The target is an archaeal iron-sulfur cluster assembly accessory protein.

Target sequence: MVLVTERAVEELKKTLKAENKEEFGIKLYISSAGCHGPSYGMAVAEKAEDGEKVITSNGIKLFLTEQIETYLDGFELDFVETEYGAGFTVYNPNETASSCDSGCSSCH

Starting minibinder sequence: SNRRYKAWINIDDVEEAEYLAENFKDKDEEVYQRLKELAERVRREGRGMIPIDVTEDLLDYLIEIRQKLPNMQLMFLELGN

Here is the predicted structure of the unmutated complex.
């Protein structure tokens, strides 16, 4: 299953609190896919929709379809803080260097 | 009626960051200024990541532009109605 890191949980809970939706969860989905990787979308949601599973990671509820859960198996949703900024990222910590990192732009 | 989003843009190519900003010059002044700040950070640091508040129409445009920018990463959170 996908792991939401403690850092990401903190930021998501801050967002839920700021929206006055502390009891809500986060729907996680893929917005687009291509050779330079998918865009990941999140949505604040009170409950899972039909066909979505509920999983809990470090105290945050996630709503996602079985297809997305299978695709993201072993992935992490993290919140990173760096000298060039901060933000959420989804990555596979078990990914080998042969994936489409710097070379994906050559798909055209 | 348009849904609101928070988007996180991560980019490590200054020419792409400047192109992204310029596409918003006549669409939304606030987004344009934020993306100019992002482009300046990329120029100085080699990479930049910012959050930005956008409407659904602006998010759709970001997603469209991303298809042309291989070094742009986009993640977003839909804030409820």
């Amino acid at each position: 299953m996908v792991l939401v890191t403690e850092r990401a949980v903190e930021e998501l809970k801050k967002t839920l609190k700021a929206e006055n939706k502390e009891e809500f969860g986060i729907k996680l989905y893929i917005s687009s896919a291509g050779c330079h990787g998918p865009s990941y979308g999140m949505a604040v949601a009170e409950k899972a929709e039909d066909g979505e599973k509920v999983i809990t990671s470090n105290g945050i509820k996630l709503f996602l379809t079985e297809q997305i859960e299978t695709y993201l198996d072993g992935f992490e949703l993290d919140f990173v803080e760096t000298e060039y900024g901060a933000g959420f990222t989804v990555y596979n910590p078990n990914e080998t260097a042969s994936s489409c990192d710097s070379g994906c732009s050559s798909c055209h | 009626s348009n849904r609101r989003y928070k988007a996180w843009i991560n980019i490590d190519d200054v020419e792409e960051a400047e192109y992204l900003a310029e596409n918003f010059k006549d669409k939304d002044e606030e987004v344009y200024q934020r993306l100019k700040e992002l482009a300046e950070r990329v120029r100085r640091e080699g990479r930049g990541m910012i959050p930005i508040d956008v409407t659904e129409d602006l998010l759709d445009y970001l997603i469209e532009i991303r298809q042309k920018l291989p070094n742009m990463q986009l993640m977003f959170l839909e804030l409820g109605n």

All structures and binding changes here are computed predictions, not measurements.

After Trp8Tyr/Met75Val, the binder is predicted to hold the target more tightly than the starting design does. Tyr8, in the binder's first strand, keeps the tryptophan's contacts with target Gly87 and Phe88. Val75, in the third strand, still touches target Tyr40, Phe88 and Thr89 but gives up Met42, Leu77 and Val90, while binder Gln73 gains a hydrogen bond to the Val90 backbone. Smaller side chains may let the strands settle closer, though neither change is isolated. This becomes the working design.

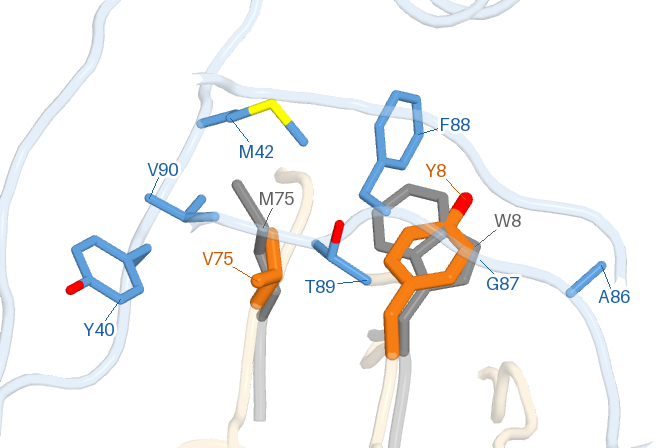
Met75Val and Trp8Tyr near target Tyr40, Gly87, Phe88 and Thr89, with old side chains gray, new ones orange and target residues blue. Dashes in these pictures mark polar contacts in a single prediction; the description keeps to bonds found in a majority of the models.

Arg41Lys/Arg47Lys probably leaves predicted binding about as tight as before. Binder positions 41, in the second helix, and 47, in the following loop, both lose hydrogen bonds to target Tyr84, but the lysines still lie against it. Those bonds therefore appear to add little. The arginines stay.

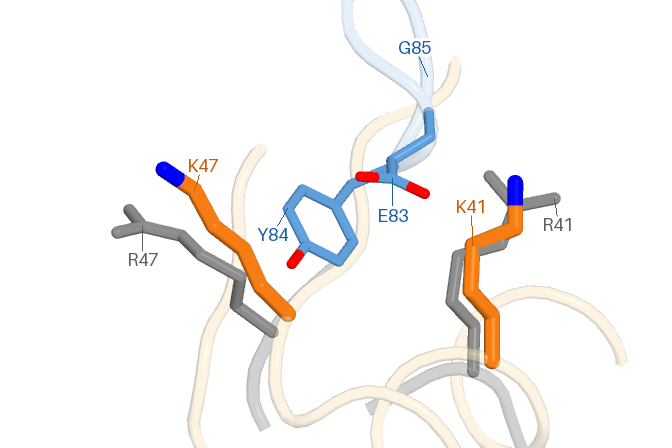
Arg41Lys and Arg47Lys beside target Glu83, Tyr84 and Gly85.

Variant Gln67Asp/Leu74Phe/Phe76Val shows a computed gain in affinity. In the binder's third strand, Val76 sheds the ring's contacts with target Tyr29, Ser31, Tyr40 and Gly41 but keeps its backbone hydrogen bonds to Tyr40 and Met42. Phe74 still touches target Ser39, though its backbone pairing with Tyr40 goes. Position 67, in the third helix, trades target Ser32 for a backbone-mediated hydrogen bond with His36. Binder Glu78 now hydrogen bonds to target Tyr29, perhaps using room the ring vacated. All three changes are carried forward.

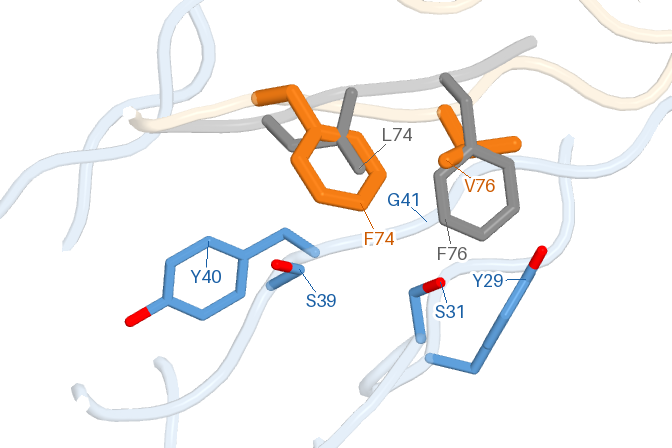
Phe76Val and Leu74Phe near target Tyr29, Ser31, Ser39, Tyr40 and Gly41.

Consider Tyr8Trp/Asp67Gln/Val76Phe. Relative to the working design, predicted affinity is lowered. Binder Trp8 touches the same target residues as the tyrosine, and Gln67 loses the hydrogen bond with target His36. Phe76 recovers its ring contacts, but binder Glu78 lets go of target Tyr29, consistent with competition for that space. The reversions are dropped.

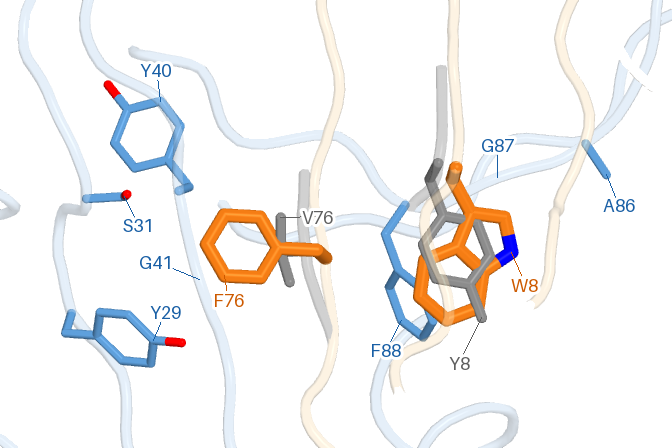
Val76Phe and Tyr8Trp near target Tyr29, Ser31, Tyr40, Gly87 and Phe88.

For the Glu45His variant, the modelled interface binds better. The glutamate, in the binder's second helix, only grazes target Tyr84, whereas histidine rests against both Glu83 and Tyr84, and binder Arg41 withdraws from that tyrosine. Replacing an acid near target Glu83 with a largely neutral ring plausibly relieves repulsion while adding contact. His45 joins the working design.

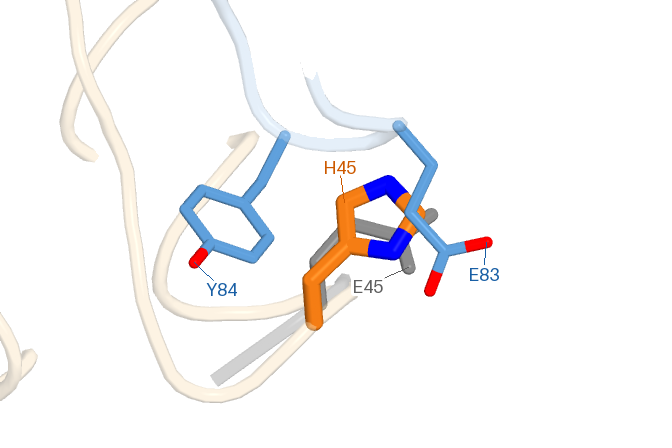
Glu45His beside target Glu83 and Tyr84.

Relative to the working design, Leu69Lys/Phe74Tyr/Val76Asp makes the predicted interaction far weaker. No reliable binding arrangement emerges, so new contacts cannot be read. Beforehand, binder Leu69 only brushes target His36, Phe74 touches Ser39, and Val76 pairs with the Tyr40 and Met42 backbone. Aspartate favors strands poorly and could disturb that pairing, but the changes are not separated. None is kept.

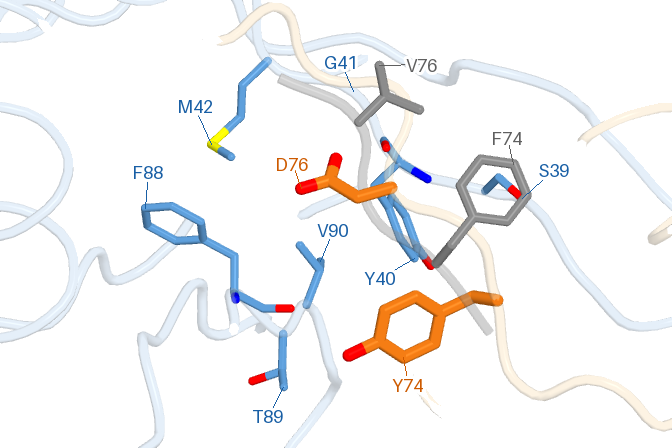
Val76Asp and Phe74Tyr, laid onto the earlier design's pose, near target Ser39, Tyr40, Gly41 and Met42.

After Met49Ser/Pro51Glu/Pro70Asp/Glu78Leu, the binder is expected to hold the target far more loosely. Ser49, in the binder's second strand, keeps the backbone pairing with target Tyr84 but loses methionine's packing against Val80, Tyr84 and Gly87, a likely cost on this hydrophobic patch. Binder Leu78 loses target Tyr29, loop residue Asp70 swaps packing against His36 for a hydrogen bond, and Glu51 remains peripheral. The variant is set aside.

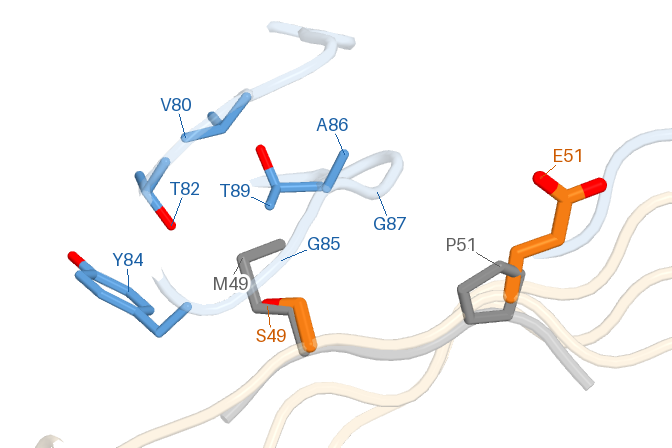
Met49Ser and Pro51Glu near target Val80, Tyr84, Gly85, Ala86 and Gly87.

Met49Phe probably leaves the binder's computed grip about the same. Phenylalanine covers methionine's partners, target Val80 and Tyr84 through Gly87, and adds a contact with Thr89 and backbone pairing with Ala86. The patch seems to accept either large hydrophobic side chain without rewarding the extra contacts. Met49 remains.

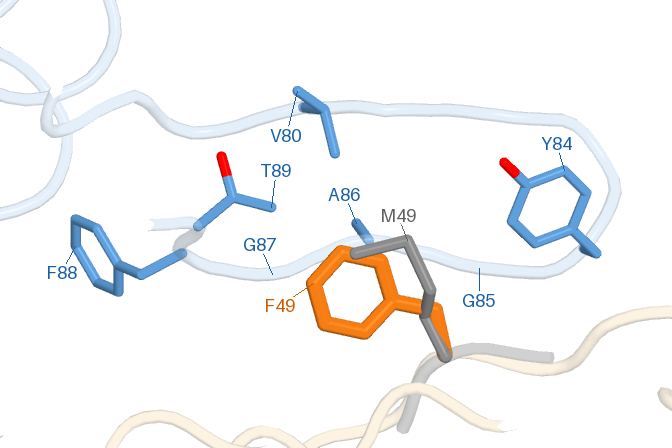
Met49Phe against target Val80, Tyr84, Ala86, Gly87 and Thr89.

Variant Arg4Asn/His45Ile/Phe74Asn/Glu78Ile shows a large predicted loss in affinity. The complex cannot be modelled with confidence. The replaced binder residues include Arg4, which forms a salt bridge from the first strand to target Glu19. His45 touches target Glu83 and Tyr84, Phe74 touches Ser39, and Glu78 bonds to Tyr29. With so much of the interface altered, the cause is unresolved, and the changes are discarded.

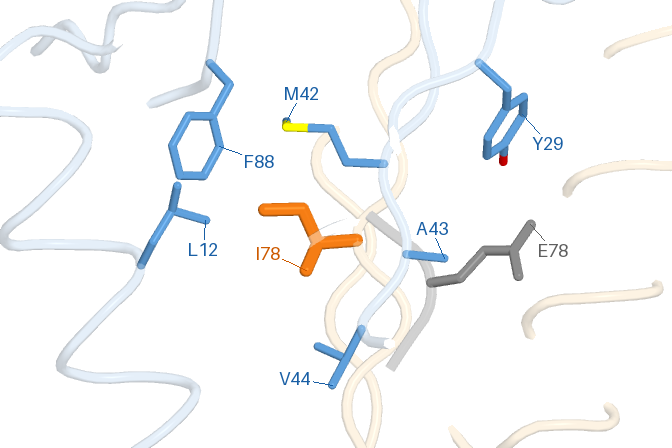
Glu78Ile with target Tyr29, Met42, Ala43 and Val44.

Consider Val76Ile. Modelled affinity is neither raised nor lowered to any clear degree. Binder Ile76 preserves the backbone hydrogen bonds to target Tyr40 and Met42, while neighboring Leu77 loses target Thr15. Both side chains are beta-branched and suit a strand, which may be what matters here. Val76 stays.

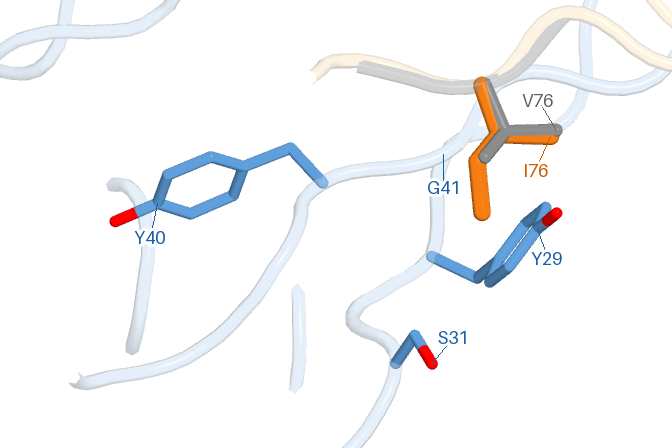
Val76Ile near target Tyr29, Ser31, Tyr40 and Gly41.

For the Arg4Glu variant, the interface is predicted to bind far worse. Binder Glu4 makes no lasting contact, so the salt bridge to target Glu19 disappears, and binder Glu78 also loses its hydrogen bond to target Tyr29. The bridge seems to be worth much more than relief from the like charge of nearby target Lys21. Arg4 is retained.

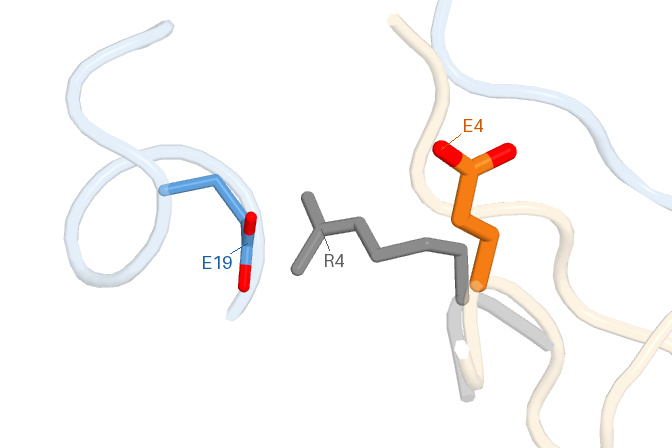
Arg4Glu beside target Glu19.

Relative to the working design, Pro51Gln/Arg66Lys/Phe74Tyr/Glu78Ser makes the computed interaction stronger. Binder Tyr74 keeps target Ser39 and adds packing and a hydrogen bond with Ser31, a polar partner suited to its hydroxyl. Lys66, in the third helix, retains the bond to the target Gly37 backbone and now leans on Ser39 instead of bonding to it. Ser78 gives up target Tyr29 but preserves backbone pairing with Met42 and Val44, and Gln51 has no stable partner. Tyr74 is a plausible contributor, without being isolated. All four enter the working design.

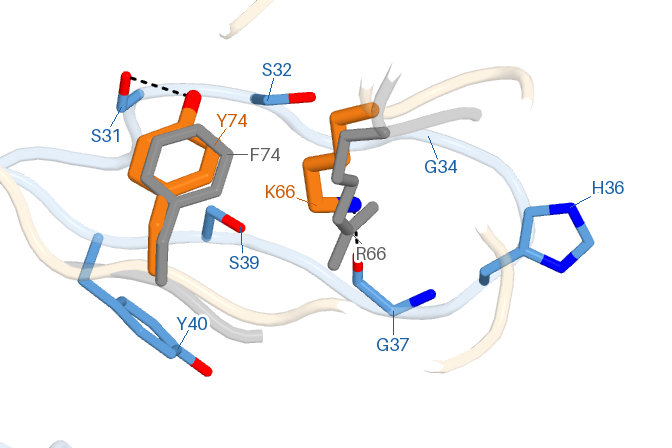
Arg66Lys and Phe74Tyr near target Ser31, Ser32, Gly37 and Ser39.

After Pro70Thr/Leu77Tyr, the modelled binder holds the target far more loosely. Binder Thr70 touches target His36 as proline does. Tyr77 extends beyond leucine's partners, target Thr15 and Met42, to Leu12 and Val44, but binder Arg4 loses its salt bridge to Glu19 and Ser78 loses Ala43. The larger ring may wedge this end of the interface apart, despite new hydrogen bonds from binder residues 73 and 74. Neither change is adopted.

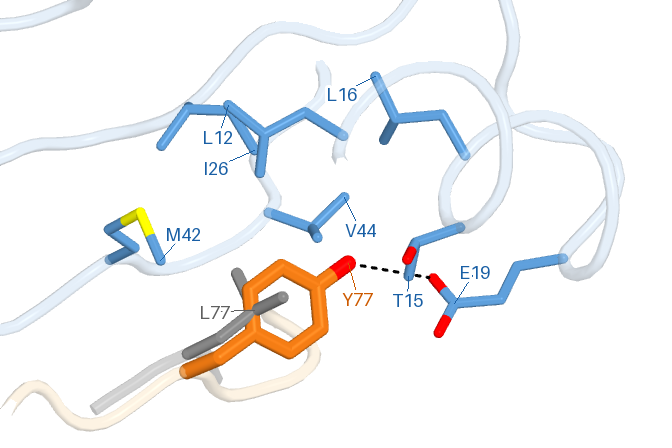
Leu77Tyr among target Leu12, Thr15, Glu19, Met42 and Val44.

Tyr74Gln/Gly80Gln probably leaves the binder much less tightly bound in the prediction. Binder Gln74 loses target Ser31 and Ser39, and loop residue Gln80 finds no partner where glycine skims Lys21. The binder shifts, separating its Met49 from target Ala86, Pro70 from His36 and Leu77 from Thr15. Losing either the ring or glycine's backbone freedom could be responsible. The working design stands.

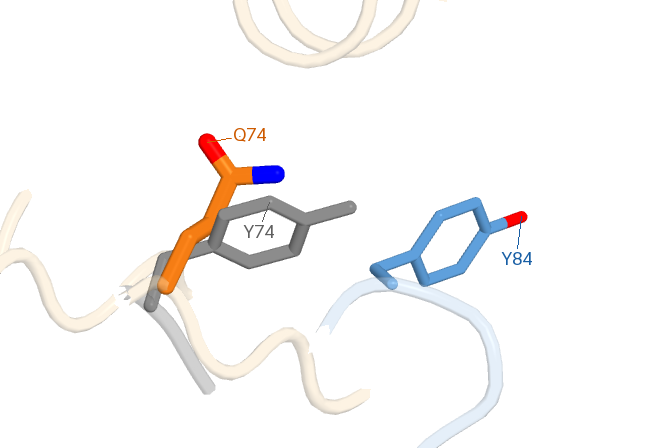
Tyr74Gln, with the old binder laid onto the new pose and target Tyr84 drawn.

Variant Arg41Ala/Ser78Ala shows a large computed loss in affinity. Binder position 41 is at most in glancing contact with the target, near Tyr84, both before and after. Ala78 keeps serine's backbone pairing with target Met42 and Val44 and its contact with Ala43, and binder Tyr74 even gains a hydrogen bond to target Ser32. The contacts do not explain the loss. Both changes are dropped.

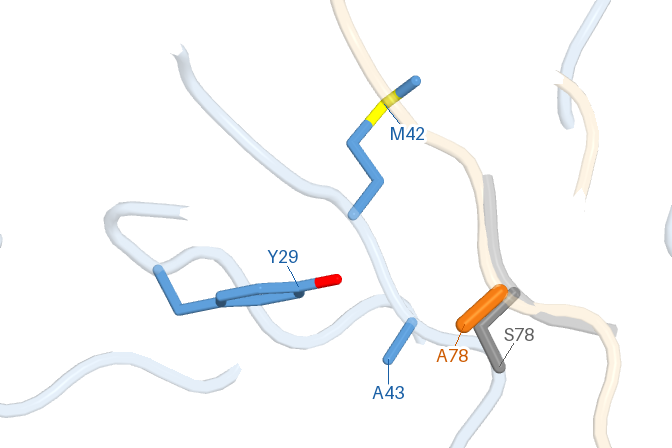
Ser78Ala near target Tyr29, Met42 and Ala43.

Consider Arg4Lys. Predicted affinity is lowered. Although the charge is conserved, binder Lys4 forms no persistent contact, and the salt bridge to target Glu19 is lost. Arginine's longer reach and broad guanidinium group appear necessary for it. The penalty is smaller than with glutamate, but Arg4 again stays.

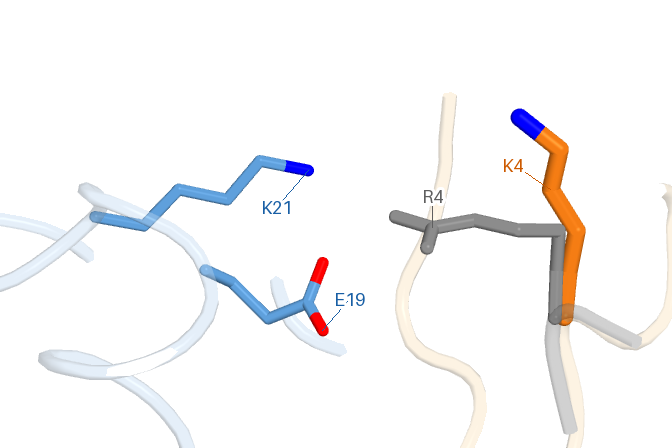
Arg4Lys near target Glu19 and Lys21.

For the Tyr8Gln/Arg47Tyr/Lys66Ala/Leu77Lys variant, the modelled interface binds far worse. The binder docks differently. Its Gln8 hydrogen bonds to target Thr89 and the Phe88 backbone, and Tyr47 meets Met42 instead of Tyr84. Ala66 loses target Gly37 and Ser39, and Lys77 loses Thr15 and Met42. A charge probably suits leucine's largely nonpolar site poorly, though the rearrangement obscures individual effects. Nothing is carried forward.

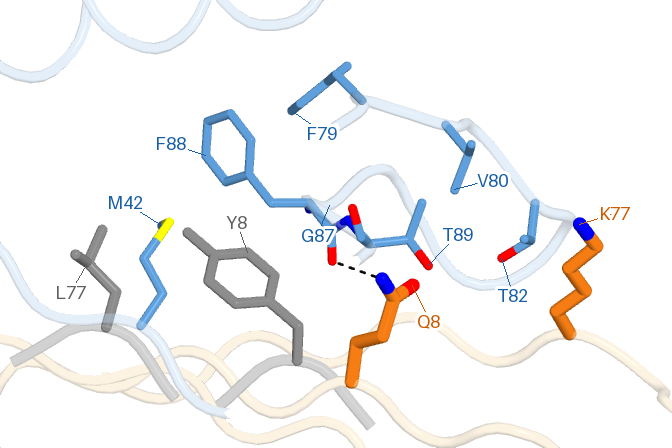
Tyr8Gln and Leu77Lys with target Met42, Gly87, Phe88 and Thr89.

Relative to the working design, Arg4Tyr/Arg47Ile makes the expected interaction far weaker. Binder Tyr4 cannot replace the salt bridge to target Glu19. Ile47 still touches target Tyr84, but the binder moves, and its His45, Met49 and Lys66 lose target Glu83, Tyr84 and Ser39, respectively. The other substitutions at position 4 point to the missing bridge, although Ile47 may contribute. Both arginines remain.

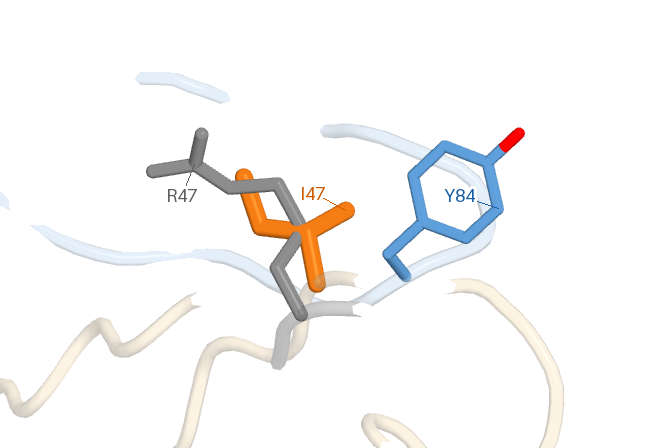
Arg47Ile beside target Tyr84.

After Tyr8Asn/Arg47Gln/Met49Phe/Leu79Ile, the binder is predicted to hold the target far more loosely. Binder Asn8 and Gln47 keep their partners and add hydrogen bonds to the target Phe88 backbone and Tyr84, respectively. However, Phe49 misses target Gly87, Ile79 loses its backbone-mediated bond with Lys21 while gaining Thr15, and binder Lys66 releases Gly37 and Ser39. Since Met49Phe alone is neutral, the cost probably lies in the other changes or their combination. The variant is not kept.

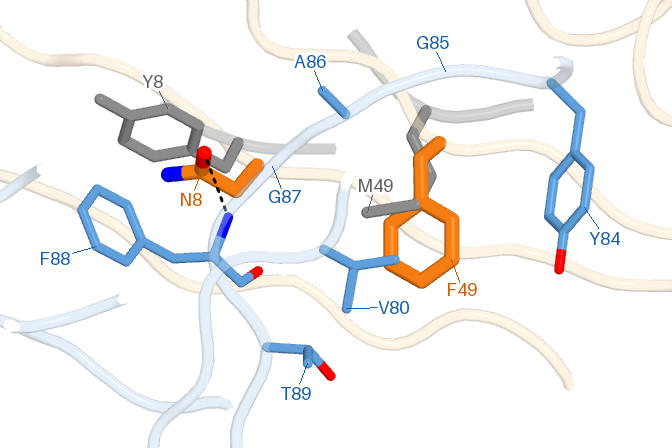
Met49Phe and Tyr8Asn near target Val80, Tyr84, Gly87 and Phe88.

The best design overall combines Trp8Tyr/Glu45His/Pro51Gln/Arg66Lys/Gln67Asp/Leu74Tyr/Met75Val/Phe76Val/Glu78Ser. It is predicted to bind far better than the starting design, through a confidently modelled interface.

Final sequence: SNRRYKAYINIDDVEEAEYLAENFKDKDEEVYQRLKELAERVRRHGRGMIQIDVTEDLLDYLIEIKDKLPNMQYVVLSLGN

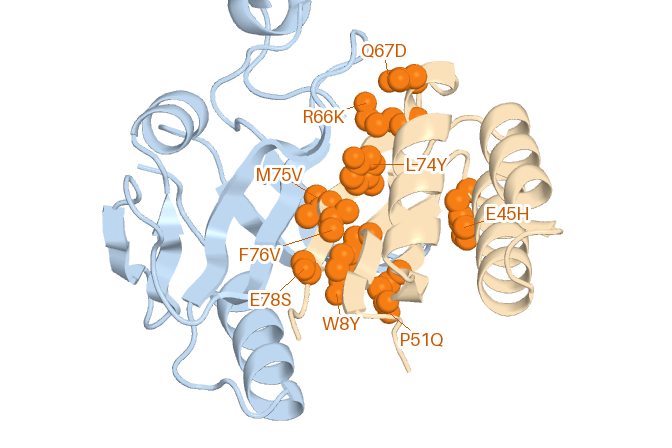
The final complex, with the target pale blue, the binder pale orange and side chains that differ from the start as orange spheres.

The predictions favor a binder whose third strand pairs, through positions 76 and 78, with the backbone of target Tyr40, Met42 and Val44. Compact side chains suit this strand: valine at 75, valine or isoleucine at 76, and serine at 78. Alongside them, the favored design has Tyr74 against target Ser31 and Ser39, Leu77 against Thr15 and Met42, and Lys66 bonded to the Gly37 backbone.

Around target Val80 and Glu83 through Phe88, the predictions favor methionine or phenylalanine at binder position 49, histidine rather than glutamate at 45, and tyrosine at 8. The clearest single requirement is arginine at binder position 4, reaching target Glu19, where even lysine falls short.

Besides replacing that arginine, the changes to avoid are a charge at binder position 76, a charge or large ring at 77, loss of the ring at 74, a small polar residue at 49, and paired alanines at 41 and 78, although these are tested only in combinations. Extra contacts alone do not reliably improve predicted binding.